Mutations in an antibody Fv against a Vibrio helix-turn-helix protein

The target was a helix-turn-helix domain-containing protein from the Vibrio harveyi group.

Target sequence: MGVDTAIRMGMAKEKLSSSDMAGRCGVVRSTVSRWVNGKTTPSQEQQKEMAEIFRVKYNSFGGVSIRKSKPTYLD

Starting Fv, numbered sequentially along each chain: VH: EVQLLESGGGLVQPGGSLRLSCAASGFTVSKYFMTWVRQAPGKGLEWVSSIKRGSGRTYYADSVKGRFTISRDNSKNTLYLQMNSLRAEDTAVYYCAKPRTKSYADLALGLWGRGTLVTVSS VL: DIQMTQSPSSLSASVGDRVTITCRASQSVRSYLNWYQQKPGKAPKLLIYAASSLQSGVPSRFSGSGSGTDFTLTISSLQPEDFATYYCQQDLPIPSTFGQGTKLEIK

Modelled complex:
Amino acid sequence: MGVDTAIRMGMAKEKLSSSDMAGRCGVVRSTVSRWVNGKTTPSQEQQKEMAEIFRVKYNSFGGVSIRKSKPTYLD
Amino acid sequence: EVQLLESGGGLVQPGGSLRLSCAASGFTVSKYFMTWVRQAPGKGLEWVSSIKRGSGRTYYADSVKGRFTISRDNSKNTLYLQMNSLRAEDTAVYYCAKPRTKSYADLALGLWGRGTLVTVSS
Amino acid sequence: DIQMTQSPSSLSASVGDRVTITCRASQSVRSYLNWYQQKPGKAPKLLIYAASSLQSGVPSRFSGSGSGTDFTLTISSLQPEDFATYYCQQDLPIPSTFGQGTKLEIK
């Protein structure tokens, strides 16, 4: 599953508009439009943030497999 | 055990500068979306600035953009707010605040410091 | 920016009263709405997050409801320690915005 499809599905699941996503992610609306249409790809950090917003595991977002209940990034 | 303590407030003339510090204990600052909120005397709460975990992308209210800089020092577990070109309307108690969780699903501010007063007056 | 408007700006009530405070957003914030309590000289304290979820350690007499643009904070039986100023906050888009506050005073 591509990252653009994962974003569209997450937004539909959470009933978030492109404007809502732009505001939550701290980007302009056109950036979200490019993500959902596959024109650009959000950074790995942005993908992790969106997985959290969508309440899904990052390891299933865009096909990247990182499945942990406690993140490996340090305190 | 989990605490935030602001310092660095004081009296400063218009056009001056101050750096506020927020020392954190009981948790790691870099793991959270950290926020500064201010409150002018007798007024309501105003969001000022935030910094993302990880990349440390920063966000500013329009009223402070270009004048204030949020940062953190991970080795000292401390959040900072550098305030330049201060104006009378920047007079407020400044709070640092931590969200309830690390998750971006929930940015509600669960822990607040005691605040530090900044007075900008001739 | 999303403007948050609280109503009323102040009210007087007696211990034991049921109190409601409302918050209206200028556009939908879904359920990204939080409530805070602030006493004079103190930092704000989180009461309710996600419109209706009670923060740990907050008495069950506090409850929140609403979604979209219209939200309510309810105190079911007012206690002496509840006299304070209450703020709503949206945290859907950045910048986050607060309501202007509602001061709850003893009658």
């Amino acid at each position: 599953m591509g990252v653009d499809t994962a974003i569209r599905m997450g937004m539909a699941k959470e009933k978030l508009s492109s404007s809502d996503m732009a505001g939550r992610c701290g980007v302009v609306r056109s950036t979200v439009s490019r993500w959902v249409n596959g024109k650009t790809t959000p950074s790995q950090e942005q993908q992790k943030e969106m997985a959290e917003i969508f309440r899904v595991k990052y390891n299933s977002f865009g096909g990247v497999s990182i499945r942990k209940s406690k993140p490996t990034y340090l305190d | 055990e989990v605490q935030l303590l602001e310092s660095g407030g004081g009296l400063v003339q218009p056009g001056g500068s101050l750096r506020l510090s927020c020392a954190a204990s009981g948790f790691t600052v870099s793991k959270y979306f950290m926020t500064w909120v201010r409150q002018a005397p007798g007024k309501g709460l105003e969001w000022v600035s935030s910094i993302k975990r990880g990349s440390g992308r920063t966000y500013y209210a329009d009223s402070v953009k270009g004048r204030f800089t949020i940062s953190r020092d991970n080795s000292k577990n401390t959040l900072y707010l550098q305030m330049n070109s201060l104006r009378a309307e920047d007079t407020a108690v400044y709070y640092c605040a931590k969200p309830r969780t690390k998750s971006y699903a929930d940015l509600a501010l669960g822990l607040w410091g005691r605040g530090t007063l900044v007075t900008v007056s001739s | 920016d999303i403007q948050m408007t609280q109503s009323p700006s102040s009210l007087s009530a007696s211990v034991g009263d049921r109190v409601t405070i409302t918050c209206r957003a200028s556009q939908s914030v879904r359920s990204y709405l939080n409530w805070y309590q602030q006493k004079p000289g103190k930092a704000p304290k989180l009461l309710i997050y996600a419109a209706s979820s009670l923060q740990s350690g907050v008495p069950s007499r506090f409850s929140g409801s609403g979604s979209g643009t219209d939200f309510t904070l309810t105190i079911s039986s007012l206690q002496p320690e509840d006299f304070a100023t209450y703020y709503c906050q949206q945290d859907l888009p950045i910048p986050s915005t607060f309501g202007q506050g509602t001061k709850l005073e003893i009658k």

All structures and binding effects described here were computed, not measured.

1. Relative to the starting design, heavy-chain S55G seemed to leave predicted complex formation unaffected. In CDR-H2, Ser55 had hydrogen-bonded to target Glu45 through both backbone and side chain, whereas glycine made no lasting contact. Other contacts shifted too, including loss of the salt bridge from light-chain Asp91 to target Arg24. These bonds looked dispensable, but with nothing gained overall, serine stayed.

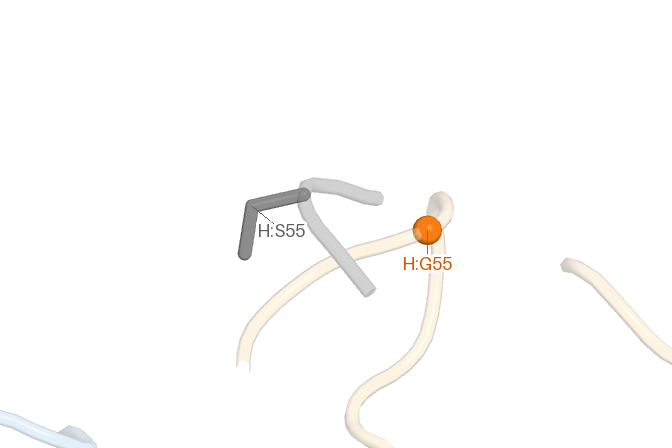
Heavy-chain S55G, old residue in gray and new in orange, with no target residue (blue in other close-ups) near enough to draw. Each close-up shows one of several predicted models, with close polar atoms joined by dashes; only those that persist from model to model count as bonds in the text.

2. Light-chain D91G was predicted to reduce affinity sharply compared with the starting design. Asp91, in CDR-L3, had held target Arg24 by a backbone hydrogen bond and a salt bridge, and the variant could not be placed reliably on the target. Since variant 1 had lost that salt bridge harmlessly, glycine may instead have made the loop too flexible. Aspartate was retained.

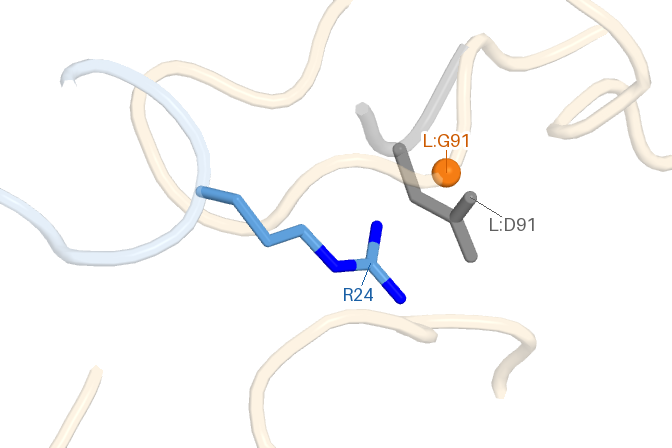
Light-chain D91G, overlaid on the earlier pose beside target Arg24.

3. Carrying light-chain L92A, the Fv was predicted to be a much weaker binder than the starting design. Leu92 of CDR-L3 had rested against target Asp20 while its backbone bonded to target Arg24. With alanine, no convincing complex emerged, perhaps because a methyl group was too small to supply that packing. The mutation was dropped.

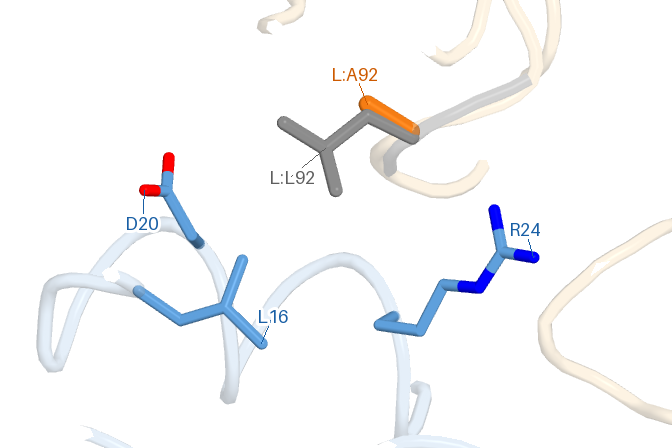
Light-chain L92A, overlaid on the earlier pose with target Leu16, Asp20 and Arg24.

4. The light-chain P93L variant was modelled as binding less strongly than the starting design. Pro93, also in CDR-L3, had lain against Gly23 in a target helix. The variant's binding geometry was too uncertain for contacts to explain the loss, and leucine was not adopted.

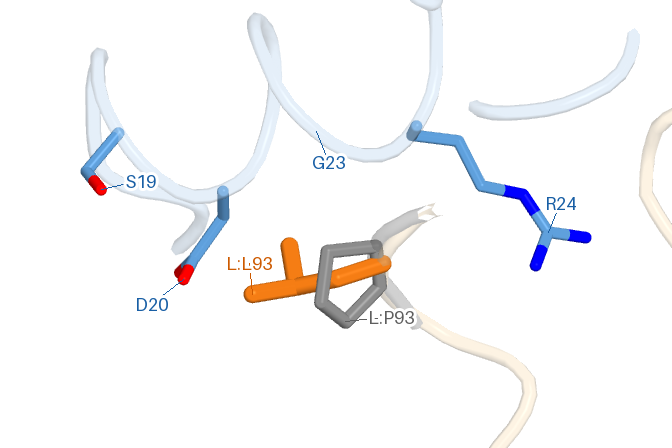
Light-chain P93L with target Ser19, Asp20, Gly23 and Arg24.

5. Light-chain L92Q was likely a large setback for predicted binding relative to the starting design. Where leucine had engaged target Asp20 and Arg24, glutamine gave no dependable binding mode. Both a small side chain and a longer polar one had now fared badly, suggesting a need for leucine's nonpolar bulk or shape. Leucine remained.

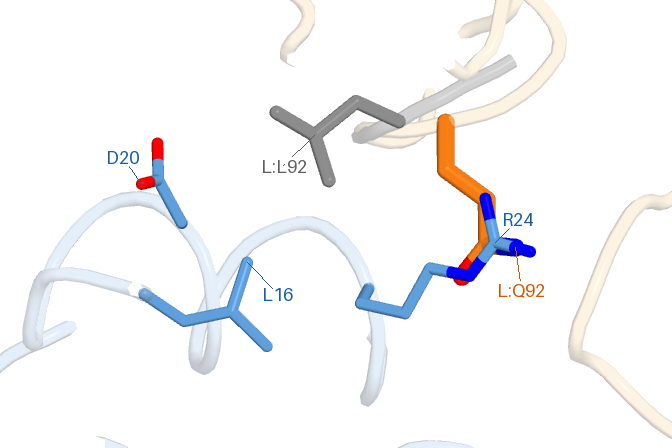
Light-chain L92Q, overlaid on the earlier pose with target Leu16, Asp20 and Arg24.

6. For predicted binding, light-chain P93I was highly beneficial compared with the starting design. Isoleucine kept proline's contact with target Gly23 and also reached target Asp20, although heavy-chain Ala105 lost its backbone bond to target Arg24. Leucine had done poorly here, so hydrophobicity alone was an unlikely explanation, and local fit may have mattered more. This became the best design so far.

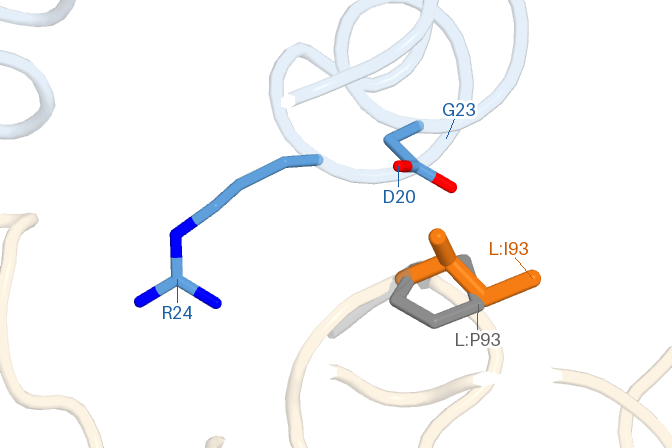
Light-chain P93I with target Asp20, Gly23 and Arg24.

7. Relative to the best design so far, light-chain R30K seemed to favor complex formation in the predictions. Arg30, in CDR-L1, had leaned on target Lys15 and hydrogen-bonded to its backbone. Lysine instead formed a salt bridge with target Asp20, a pairing that arginine had made in the starting design but lost after P93I. Recovering it plausibly accounted for the gain, and R30K was carried forward.

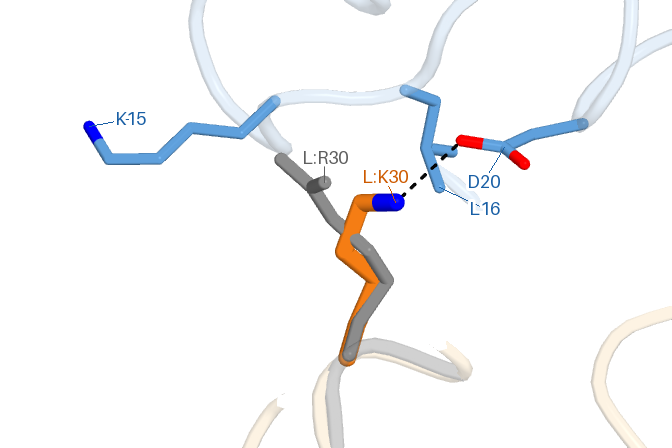
Light-chain R30K with target Lys15, Leu16 and Asp20.

8. Light-chain Q55E was predicted to preserve the affinity of the best design so far. Neither glutamine nor glutamate at this CDR-L2 position touched the target consistently, which probably explained why the charge was tolerated. Light-chain Lys30 picked up a contact with target Leu16 to no evident advantage, and the mutation was left out.

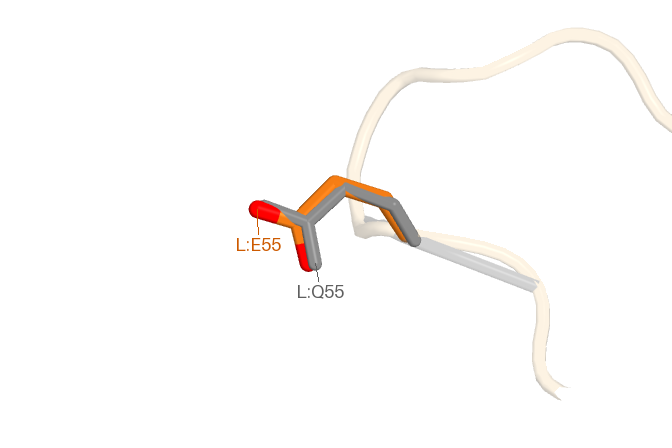
Light-chain Q55E, with no target residue near enough to draw.

9. With light-chain I93E, the Fv was expected to be a far weaker binder than the best design so far. Glutamate lay against target Gly23 as isoleucine had, but light-chain Leu92 lost its backbone bond to target Arg24, while heavy-chain Ala105 regained one. A carboxylate may have been costly to shield from water here, especially near target Asp20. Isoleucine stayed.

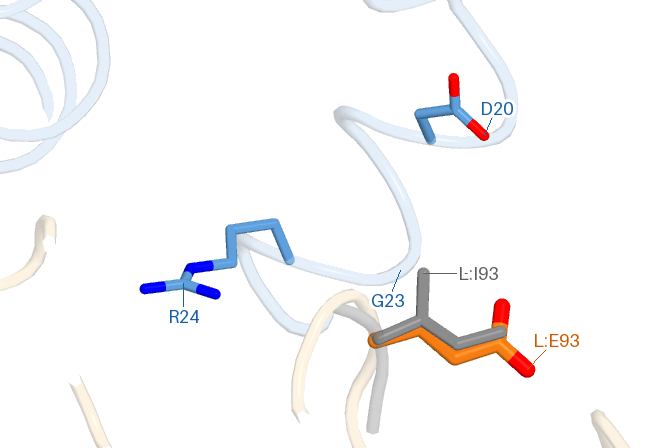
Light-chain I93E with target Asp20, Gly23 and Arg24.

10. The heavy-chain S103D variant was computed to bind less strongly than the best design so far. Ser103, in CDR-H3, had only grazed target Glu52, whereas aspartate pressed against it and brought two negative charges together. Repulsion probably outweighed a hydrogen bond gained between heavy-chain Arg57 and the backbone of target Gly26. Serine was kept.

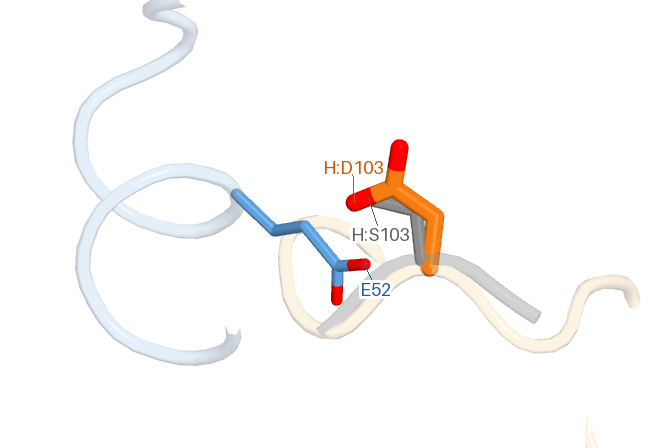
Heavy-chain S103D with target Glu52.

11. Light-chain I94L was likely a setback, with predicted binding below that of the best design so far. Either residue at this CDR-L3 position made a backbone-to-backbone hydrogen bond with target Gly23, but in the variant heavy-chain Leu107 no longer touched target Arg24. Moving the side-chain branch may have disturbed how the two chains enclosed that arginine. The mutation was discarded.

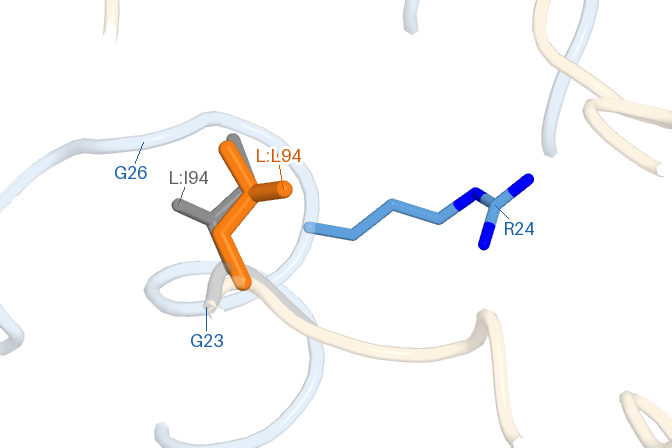
Light-chain I94L with target Gly23, Arg24 and Gly26.

12. For modelled binding, light-chain P95Q was beneficial relative to the best design so far. Neither residue made a persistent target contact, but neighboring light-chain Ile94 now packed against target Arg24. The effect was presumably indirect, with removal of the proline ring letting CDR-L3 settle differently. P95Q joined P93I and R30K.

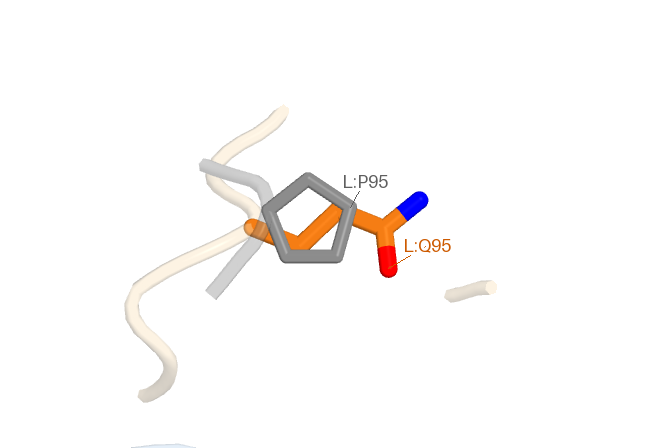
Light-chain P95Q, with no target residue near enough to draw.

13. Against the best design so far, heavy-chain S55Y seemed to leave predicted complex formation unchanged. Tyrosine gave up serine's hydrogen bond to target Glu45 and found no stable partner, while heavy-chain Arg53 gained a possibly compensating salt bridge to that glutamate. As with glycine, the serine bond appeared optional. Tyrosine was not carried forward.

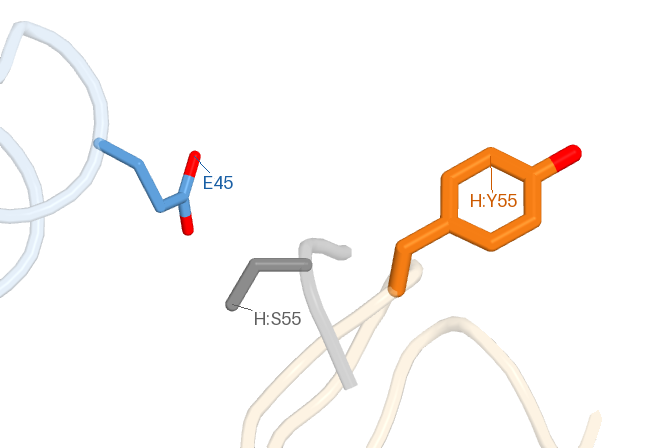
Heavy-chain S55Y with target Glu45.

14. Light-chain I93S was predicted to maintain affinity compared with the best design so far. Serine still touched target Gly23, and at target Arg24 the light-chain Asp91 salt bridge returned while the light-chain Leu92 backbone bond disappeared. That bond had also vanished with I93E, so its loss alone hardly explained glutamate's penalty. Nonpolar bulk was apparently unnecessary here in this background, though isoleucine was retained.

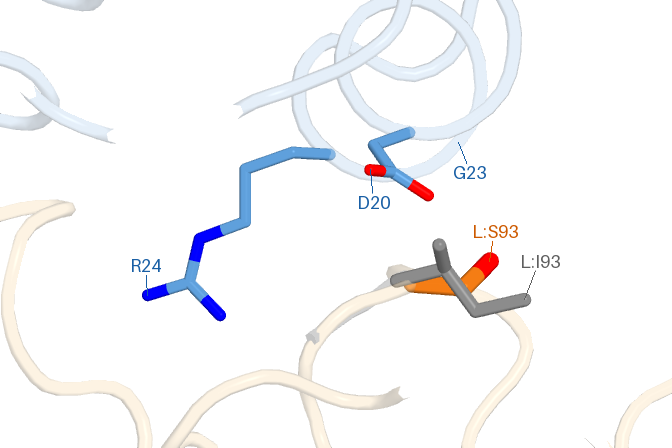
Light-chain I93S with target Asp20, Gly23 and Arg24.

15. Carrying heavy-chain Y104F, the Fv was probably no different in computed binding from the best design so far. Like tyrosine, phenylalanine in CDR-H3 bonded through its backbone to target Arg24 and Glu52 and lay against target Glu49. It added packing with target Arg24, Glu52 and Ile53, and heavy-chain Ala105 recovered its backbone bond to target Arg24. The hydroxyl seemed expendable, but the extra contacts brought no net benefit, and tyrosine stayed.

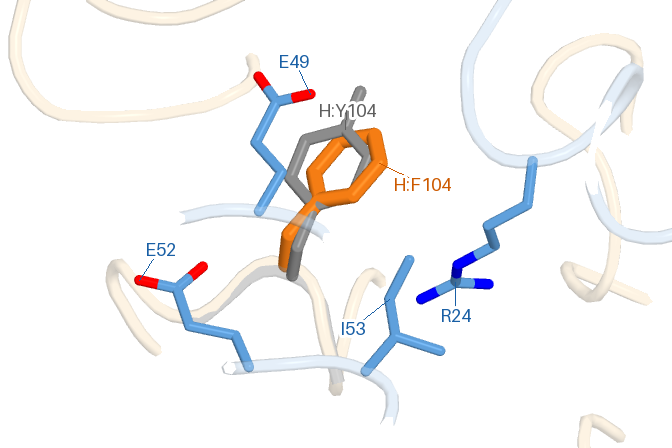
Heavy-chain Y104F with target Arg24, Glu49, Glu52 and Ile53.

The best design overall was variant 12, combining light-chain R30K, P93I and P95Q. Its interface was modelled with confidence, and its predicted binding was far better than the starting design's.

Final Fv: VH: EVQLLESGGGLVQPGGSLRLSCAASGFTVSKYFMTWVRQAPGKGLEWVSSIKRGSGRTYYADSVKGRFTISRDNSKNTLYLQMNSLRAEDTAVYYCAKPRTKSYADLALGLWGRGTLVTVSS VL: DIQMTQSPSSLSASVGDRVTITCRASQSVKSYLNWYQQKPGKAPKLLIYAASSLQSGVPSRFSGSGSGTDFTLTISSLQPEDFATYYCQQDLIIQSTFGQGTKLEIK

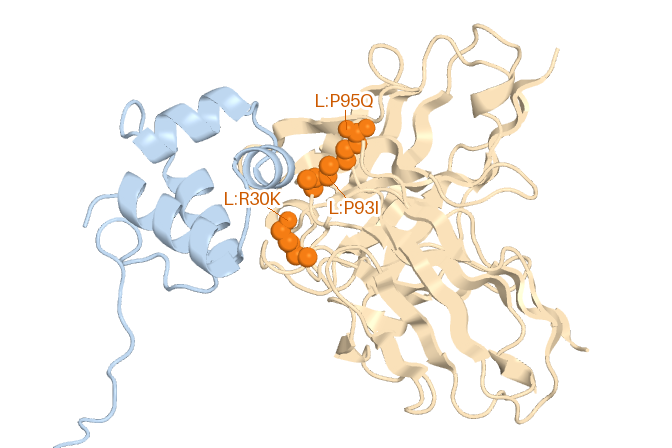
The final complex, target in pale blue and Fv in pale orange, with the side chains from light-chain R30K, P93I and P95Q as orange spheres.

The predictions favored a binder that surrounded target Arg24, with packing from light-chain Tyr32 and Ile94 and heavy-chain Leu107, and backbone bonds from light-chain Asp91 and Leu92 and heavy-chain Tyr104. Around this core, positive side chains met the target's acids: light-chain Lys30 paired with target Asp20, and heavy-chain Lys52 and Arg53, neither of them varied, with target Glu49 and Glu52.

In the light chain, the preferences were lysine over arginine at 30, aspartate over glycine at 91, leucine over alanine or glutamine at 92, isoleucine over leucine at 94, and glutamine over proline at 95. Position 93, facing target Gly23, suited isoleucine or serine, while proline, leucine and glutamate did less well. In the heavy chain, either tyrosine or phenylalanine served at 104, and 55 tolerated very different sizes. The predictions argued against stripping side chains from light-chain 91 and 92, and against adding negative charge beside target Asp20 or Glu52.